# Editing a nanobody against Acetobacter MinC

The target is the septum formation inhibitor MinC C-terminal domain-containing protein from Acetobacter.

Target sequence: MASGAEVSAGGSIHIYGPLRGRAIAGIGGNADARIFTRALEAELVAIDGFYATAEEMDAEHTSKPAQVALSGETLTFLPLA

Starting nanobody, numbered sequentially: QVQLQESGGGLVQPGGSLRLSCAASGSISDFYFVGWYRQPPGKQREWVATINSGGVLRYADSVKGRFAISRDNAKNTVYLQMNDLKPEDTAVYYCNAIAPGSNSWGQGTQVTVSS

This is the structural model for those sequences.
């Protein structure tokens, strides 16, 4: 997914490659939505109104396979095996 | 680019009410999420409430039953009705919108709850 591109969905988003733009999941009010990518290089990720920008993402997860989930009010970043 | 402007803050006694407004420069019917955040003195900014494009409302536990978020698409404005205000509600209140191609914040409006 190219830089500057944007995807949005009412549910989860699965990116079979690099996520370089913006991904906005759960836009219908679904806190359980998740974002999956083979390389987390996003400008912004959001789930159910909670977001993180590139500056807020740990270097540990940058350019690596990742799962983004909402825990309470905070986005969490989990490695994919 | 979306511009947001908050208004309606002020000084109020405990138990009082205020209504905050967040006026947008674009059509709010296109927004994915509009939310209210607050930053208490000396603390980190914290989430208060969100309304999504489908009209689903979410609230932080600390404000449930006291605050109500709503929107008026014709006026491109999102509101936060704050009732039964407590000293711990004292903060600068900000609105935020996530819209196509945009993640925008307003300048903030001060709410002070003091006897």
């Amino acid at each position: 997914m190219a830089s500057g591109a944007e995807v949005s969905a009412g549910g989860s988003i699965h990116i079979y490659g690099p996520l370089r733009g913006r991904a906005i999941a759960g836009i219908g009010g679904n806190a359980d939505a998740r974002i999956f990518t083979r390389a987390l290089e996003a400008e912004l990720v959001a789930i159910d109104g909670f977001y993180a920008t590139a500056e807020e993402m740990d270097a540990e997860h940058t350019s690596k396979p990742a799962q983004v989930a909402l825990s309470g009010e905070t986005l969490t970043f989990l490695p994919l095996a | 680019q979306v511009q947001l402007q908050e208004s309606g803050g002020g000084l109020v006694q405990p138990g009082g009410s205020l209504r905050l407004s967040c006026a947008a420069s674009g059509s709010i019917s296109d927004f994915y999420f509009v939310g209210w955040y607050r930053q208490p003195p000396g603390k980190q900014r914290e989430w208060v409430a969100t309304i999504n494009s489908g009209g689903v409302l979410r609230y932080a536990d600390s404000v449930k039953g006291r605050f109500a978020i709503s929107r008026d698409n014709a006026k491109n404005t999102v509101y936060l009705q704050m009732n039964d205000l407590k000293p711990e509600d004292t903060a600068v209140y900000y609105c935020n919108a996530i819209a196509p191609g945009s993640n925008s914040w307003g300048q903030g409006t001060q709410v002070t709850v003091s006897s």

All structures and effects on binding here are a prediction model's judgments, not measurements.

## CDR2 and the CDR3 backbone

Q: What happens when the nanobody takes Val56 to Glu in CDR2 and Ser102 to Val in CDR3?

A: The mutant is less likely to bind, by the model, than the starting design, our first reference. Val56 grazes target Gly28 and Gly29, while Ser102 makes a backbone hydrogen bond to target Arg22. The mutant cannot be placed reliably, and either edit could be responsible.

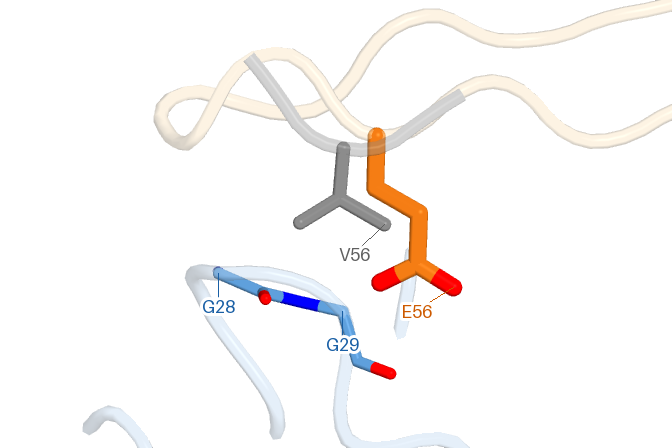
Val56 to Glu near target Gly28 and Gly29, with the old side chain gray, the new orange and target residues blue. The close-ups each come from a single predicted structure, whose polar contacts are dashed; a bond that most other predictions lack is treated as absent in the text.

Q: What about Ser102 to Pro alone?

A: This edit is predicted to destabilize the complex. Proline lacks an amide hydrogen and restricts the backbone, so it may disturb the loop shape that supports the bond to target Arg22.

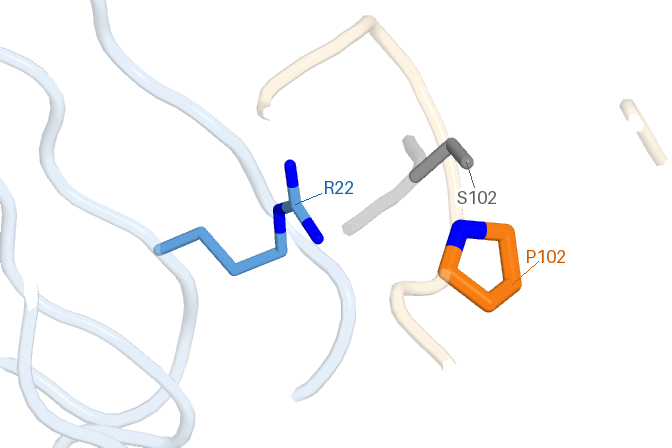
Ser102 to Pro beside target Arg22.

## Contacts across the three loops

Q: How does Tyr32 to Gln in CDR1 fare with Ile98 to Ser in CDR3?

A: The pair is predicted to be severely damaging. Tyr32 hydrogen-bonds to target Glu6 and lies against Ser8, Ile24 and Ile27, while Ile98 meets target Tyr51. Smaller, polar replacements probably cover these largely hydrophobic surfaces poorly.

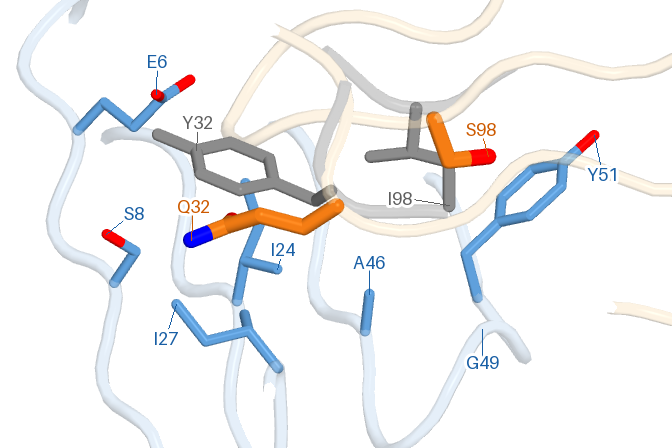
Tyr32 to Gln and Ile98 to Ser, overlaid on the reference pose near target Glu6, Ile24, Ile27 and Tyr51.

Q: And Asn52 to Ile with Arg58 to Asn, both in CDR2?

A: Binding becomes less likely, by the model. Asn52 and Arg58 hydrogen-bond to the target backbone at Gly28 and Gly29, respectively. Arg58 also forms a salt bridge with target Asp48, which neutral asparagine cannot replace, a plausible contributor to the loss.

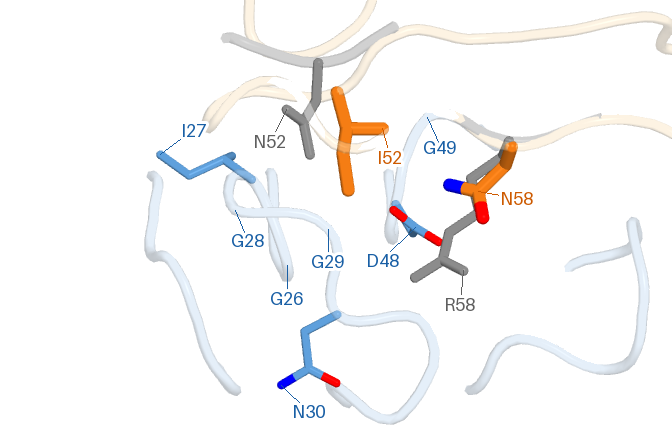
Asn52 to Ile and Arg58 to Asn, overlaid on the reference pose near target Gly28, Gly29 and Asp48.

Q: What follows from Asn96 to Asp and Pro100 to Ala in CDR3?

A: The predicted effect is damaging. Asn96 only brushes target Tyr51, as Pro100 does target Glu6, so these contacts do little to explain it.

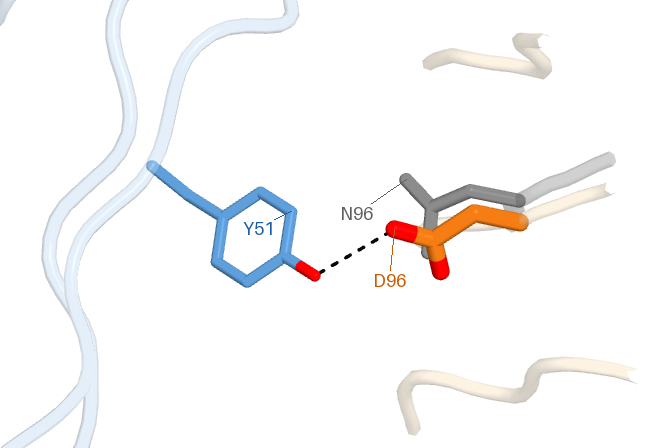
Asn96 to Asp beside target Tyr51.

## CDR2 and the target's glycine-bearing loops

Q: What does Asn52 to Leu do?

A: It is predicted to stabilize the complex, and this mutant becomes the reference. Position 52 trades its hydrogen bond to target Gly28 for packing against target Asp48, suggesting that filling this space matters more than the bond. Binder Phe33 shifts from target Ile24, Ile27 and Asp48 toward Ala46 and Tyr51, and binder Tyr32 adds packing against target Glu6.

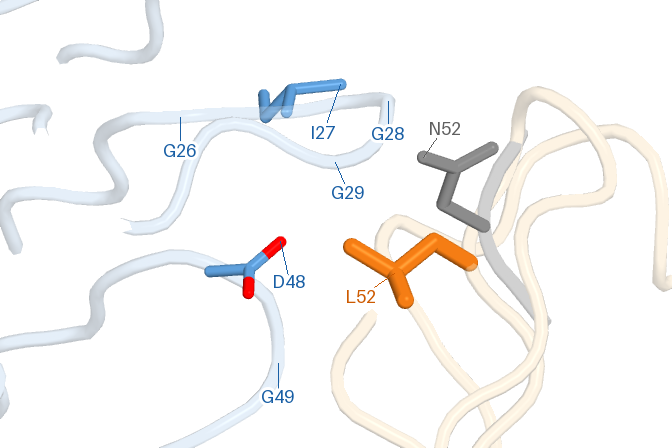
Asn52 to Leu near target Gly28, Asp48 and Gly49.

Q: How do Ser53 to Arg and Val56 to Thr play out in CDR2?

A: Together they are predicted to be advantageous, and both join the reference. Threonine is about valine's size but carries a hydroxyl, and Thr56 now hydrogen-bonds to the backbone of target Gly28 and rests against Gly29. Position 53 only skims target Ile27 and Gly28, before and after. The contacts point to Thr56, although neither edit is tested alone.

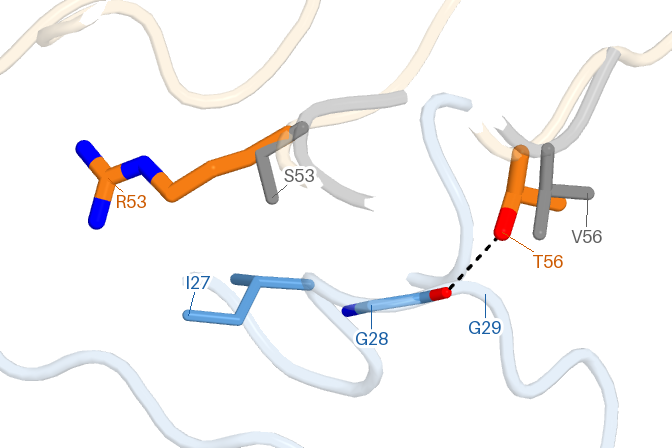
Ser53 to Arg and Val56 to Thr along target Ile27, Gly28 and Gly29.

## Around target Asp48 and Tyr51

Q: What comes of Leu52 to Ile with Asn96 to Gly?

A: By the model, this mutant is far less likely to bind. In the reference, Leu52 sits against target Asp48 and Gly49, and Asn96 now both touches and hydrogen-bonds to target Tyr51. Isoleucine branches closer to the backbone and glycine has no side chain, so both patches may suffer.

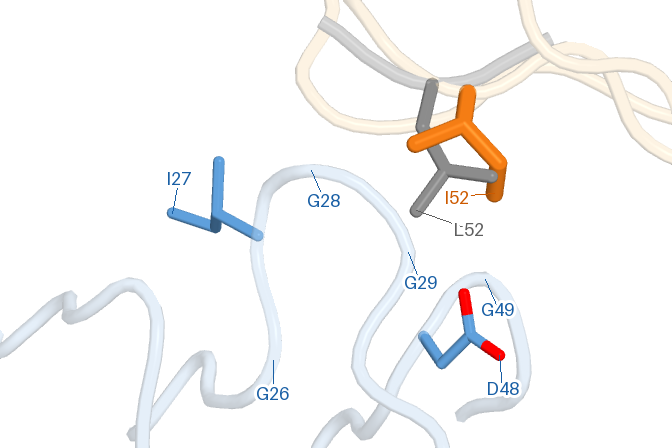
Leu52 to Ile near target Asp48 and Gly49.

Q: What if Arg58 to Gly accompanies Gly101 to Arg in CDR3?

A: The combination is predicted to destabilize the complex greatly. It removes the salt bridge to target Asp48 and adds bulk where Gly101 makes a backbone hydrogen bond to target Glu6. Either could be costly.

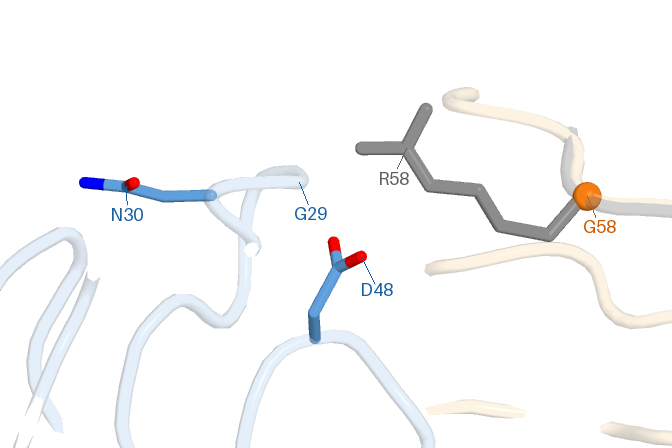
Arg58 to Gly, overlaid on the reference pose near target Gly29, Asn30 and Asp48.

Q: How does CDR3 respond to Ile98 to Leu and Asn103 to Phe?

A: The edits are predicted to be tolerated, with no clear gain, so the reference stays. Position 98 moves from target Tyr51 to Ile24 and Leu44. Phe103 lies against target Leu44 and Tyr51 but lacks asparagine's hydrogen bond to the latter. Binder Asn96 also loses its hold on target Tyr51, and binder Ala99 its backbone bond to target Arg22. Added hydrophobic contact may roughly offset these losses.

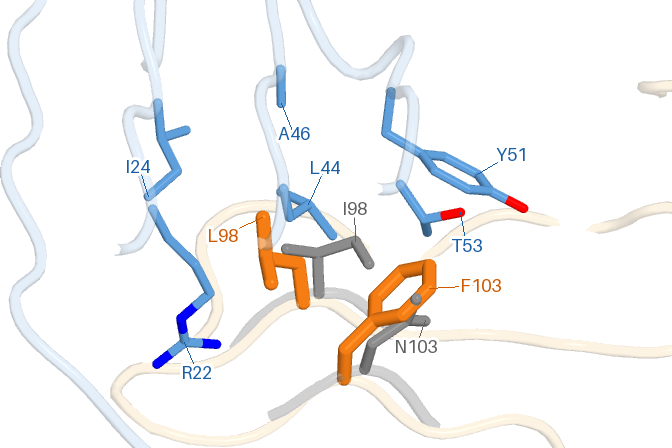
Ile98 to Leu and Asn103 to Phe near target Ile24, Leu44 and Tyr51.

Q: What about Phe33 to Tyr in CDR1 with Thr50 to Ala in CDR2?

A: This pairing is predicted to be very damaging. Phe33 nestles against target Ala46, Gly49 and Tyr51, whereas Thr50 hardly reaches Gly49. An extra hydroxyl may crowd the ring's site, but the alanine could also contribute.

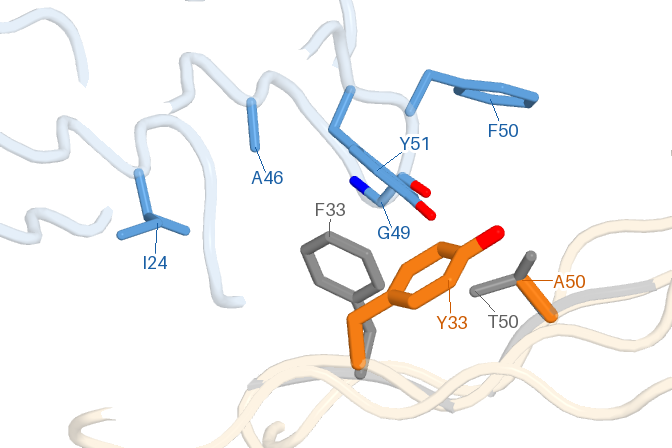
Phe33 to Tyr and Thr50 to Ala, overlaid on the reference pose near target Ala46, Gly49 and Tyr51.

Q: What is the effect of Leu52 to Trp?

A: It makes binding much less likely, by the model. Tryptophan is probably too large for leucine's place against target Asp48 and Gly49, though there is no dependable mutant structure to confirm this.

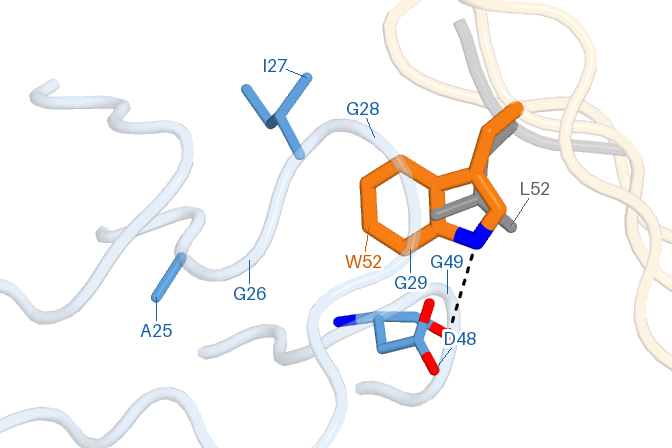
Leu52 to Trp near target Gly28, Asp48 and Gly49.

Q: And Ile98 to Leu paired with Asn103 to Glu?

A: This mutant is more likely to bind, by the model, and becomes the reference. Leu98 again meets target Ile24 and Leu44, and binder Ala99 again loses its bond to target Arg22. Glu103, however, reaches target Leu44 while keeping both packing and a hydrogen bond with Tyr51, and binder Asn96 keeps its contacts.

Only position 103 distinguishes this mutant from the Phe103 version, so glutamate accounts for its edge over that one, probably by preserving the polar contacts around target Tyr51.

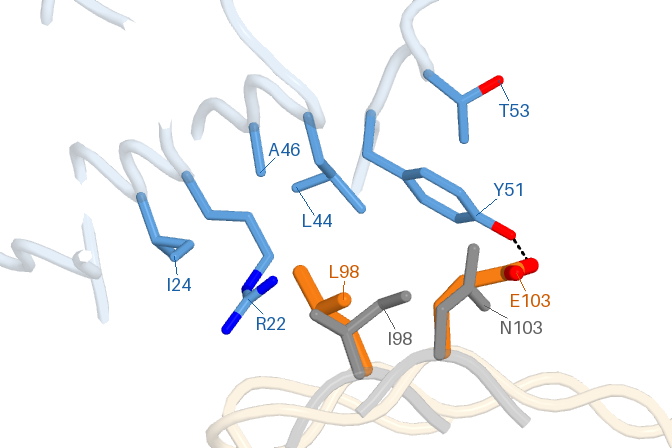
Ile98 to Leu and Asn103 to Glu near target Ile24, Leu44 and Tyr51.

## CDR1 and CDR2 around target Gly49

Q: What happens with Phe33 to Asn and Leu52 to Asn?

A: The complex is predicted to be strongly destabilized. Phe33 spans target Asp48 through Tyr51, and Leu52 contacts target Gly28, Asp48 and Gly49. In their place, Asn33 touches target Gly49 and hydrogen-bonds to its backbone, while Asn52 bonds to target Asp48. These bonds apparently cannot repay the lost packing, and binder Thr56 also loses its bond to target Gly28.

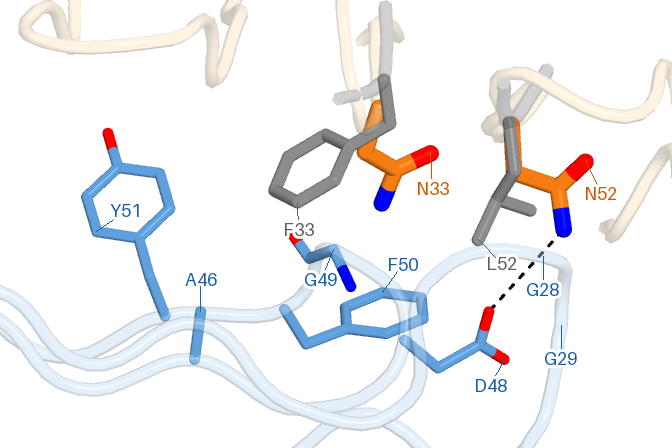
Phe33 to Asn and Leu52 to Asn near target Asp48, Gly49, Phe50 and Tyr51.

Q: How does Leu52 to Thr do alone?

A: It is predicted to be highly damaging. Threonine only grazes target Ile27 through Gly29 and Asp48, and seems too short to fill leucine's space. A hydrogen bond gained between binder Arg58 and the backbone of target Gly29 does not compensate.

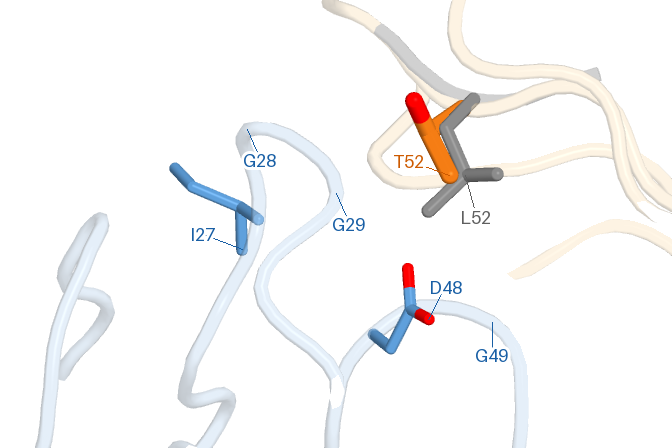
Leu52 to Thr near target Gly28, Asp48 and Gly49.

Q: What results from Phe33 to Leu with Thr56 to Leu?

A: The model finds this mutant less likely to bind. Leu33 retains target Gly49 and Tyr51 but gives up Asp48 and Phe50, and Leu56 loses the hydrogen bond to target Gly28. The binder's framework Trp105 also loses its bond to target Tyr51. Any of these losses may contribute.

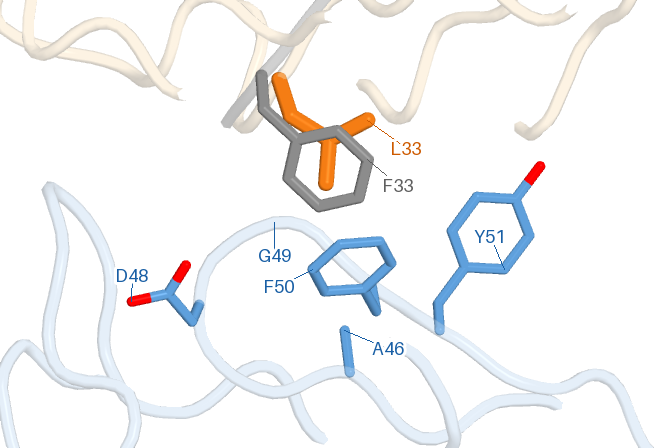
Phe33 to Leu near target Asp48, Gly49, Phe50 and Tyr51.

## The whole interface

The best design carries Asn52 to Leu, Ser53 to Arg, Val56 to Thr, Ile98 to Leu and Asn103 to Glu. By the model, it is far more likely to bind than the start, and its interface is confidently predicted.

Final sequence: QVQLQESGGGLVQPGGSLRLSCAASGSISDFYFVGWYRQPPGKQREWVATILRGGTLRYADSVKGRFAISRDNAKNTVYLQMNDLKPEDTAVYYCNALAPGSESWGQGTQVTVSS

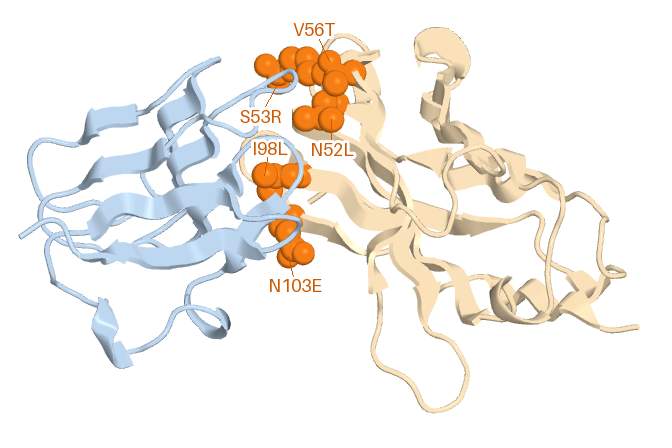
The final complex, with the target pale blue, the binder pale orange and side chains that differ from the start as orange spheres.

The predictions favor fitted nonpolar side chains accompanied by polar contacts. The clearest case is binder position 52, where leucine against target Gly28, Asp48 and Gly49 outperforms asparagine, threonine and tryptophan.

Paired edits give less direct support to aromatic Tyr32 and Phe33, hydrogen-bonding Thr56, and positively charged Arg58 opposite target Asp48. In CDR3, the favored combination puts hydrophobic Leu98 against target Ile24 and Leu44, with Asn96 and Glu103 hydrogen-bonding to target Tyr51.

The predictions argue against proline at binder position 102, against a much bulkier or shorter residue at 52, and against trading broad packing for small polar side chains, even when those make new hydrogen bonds.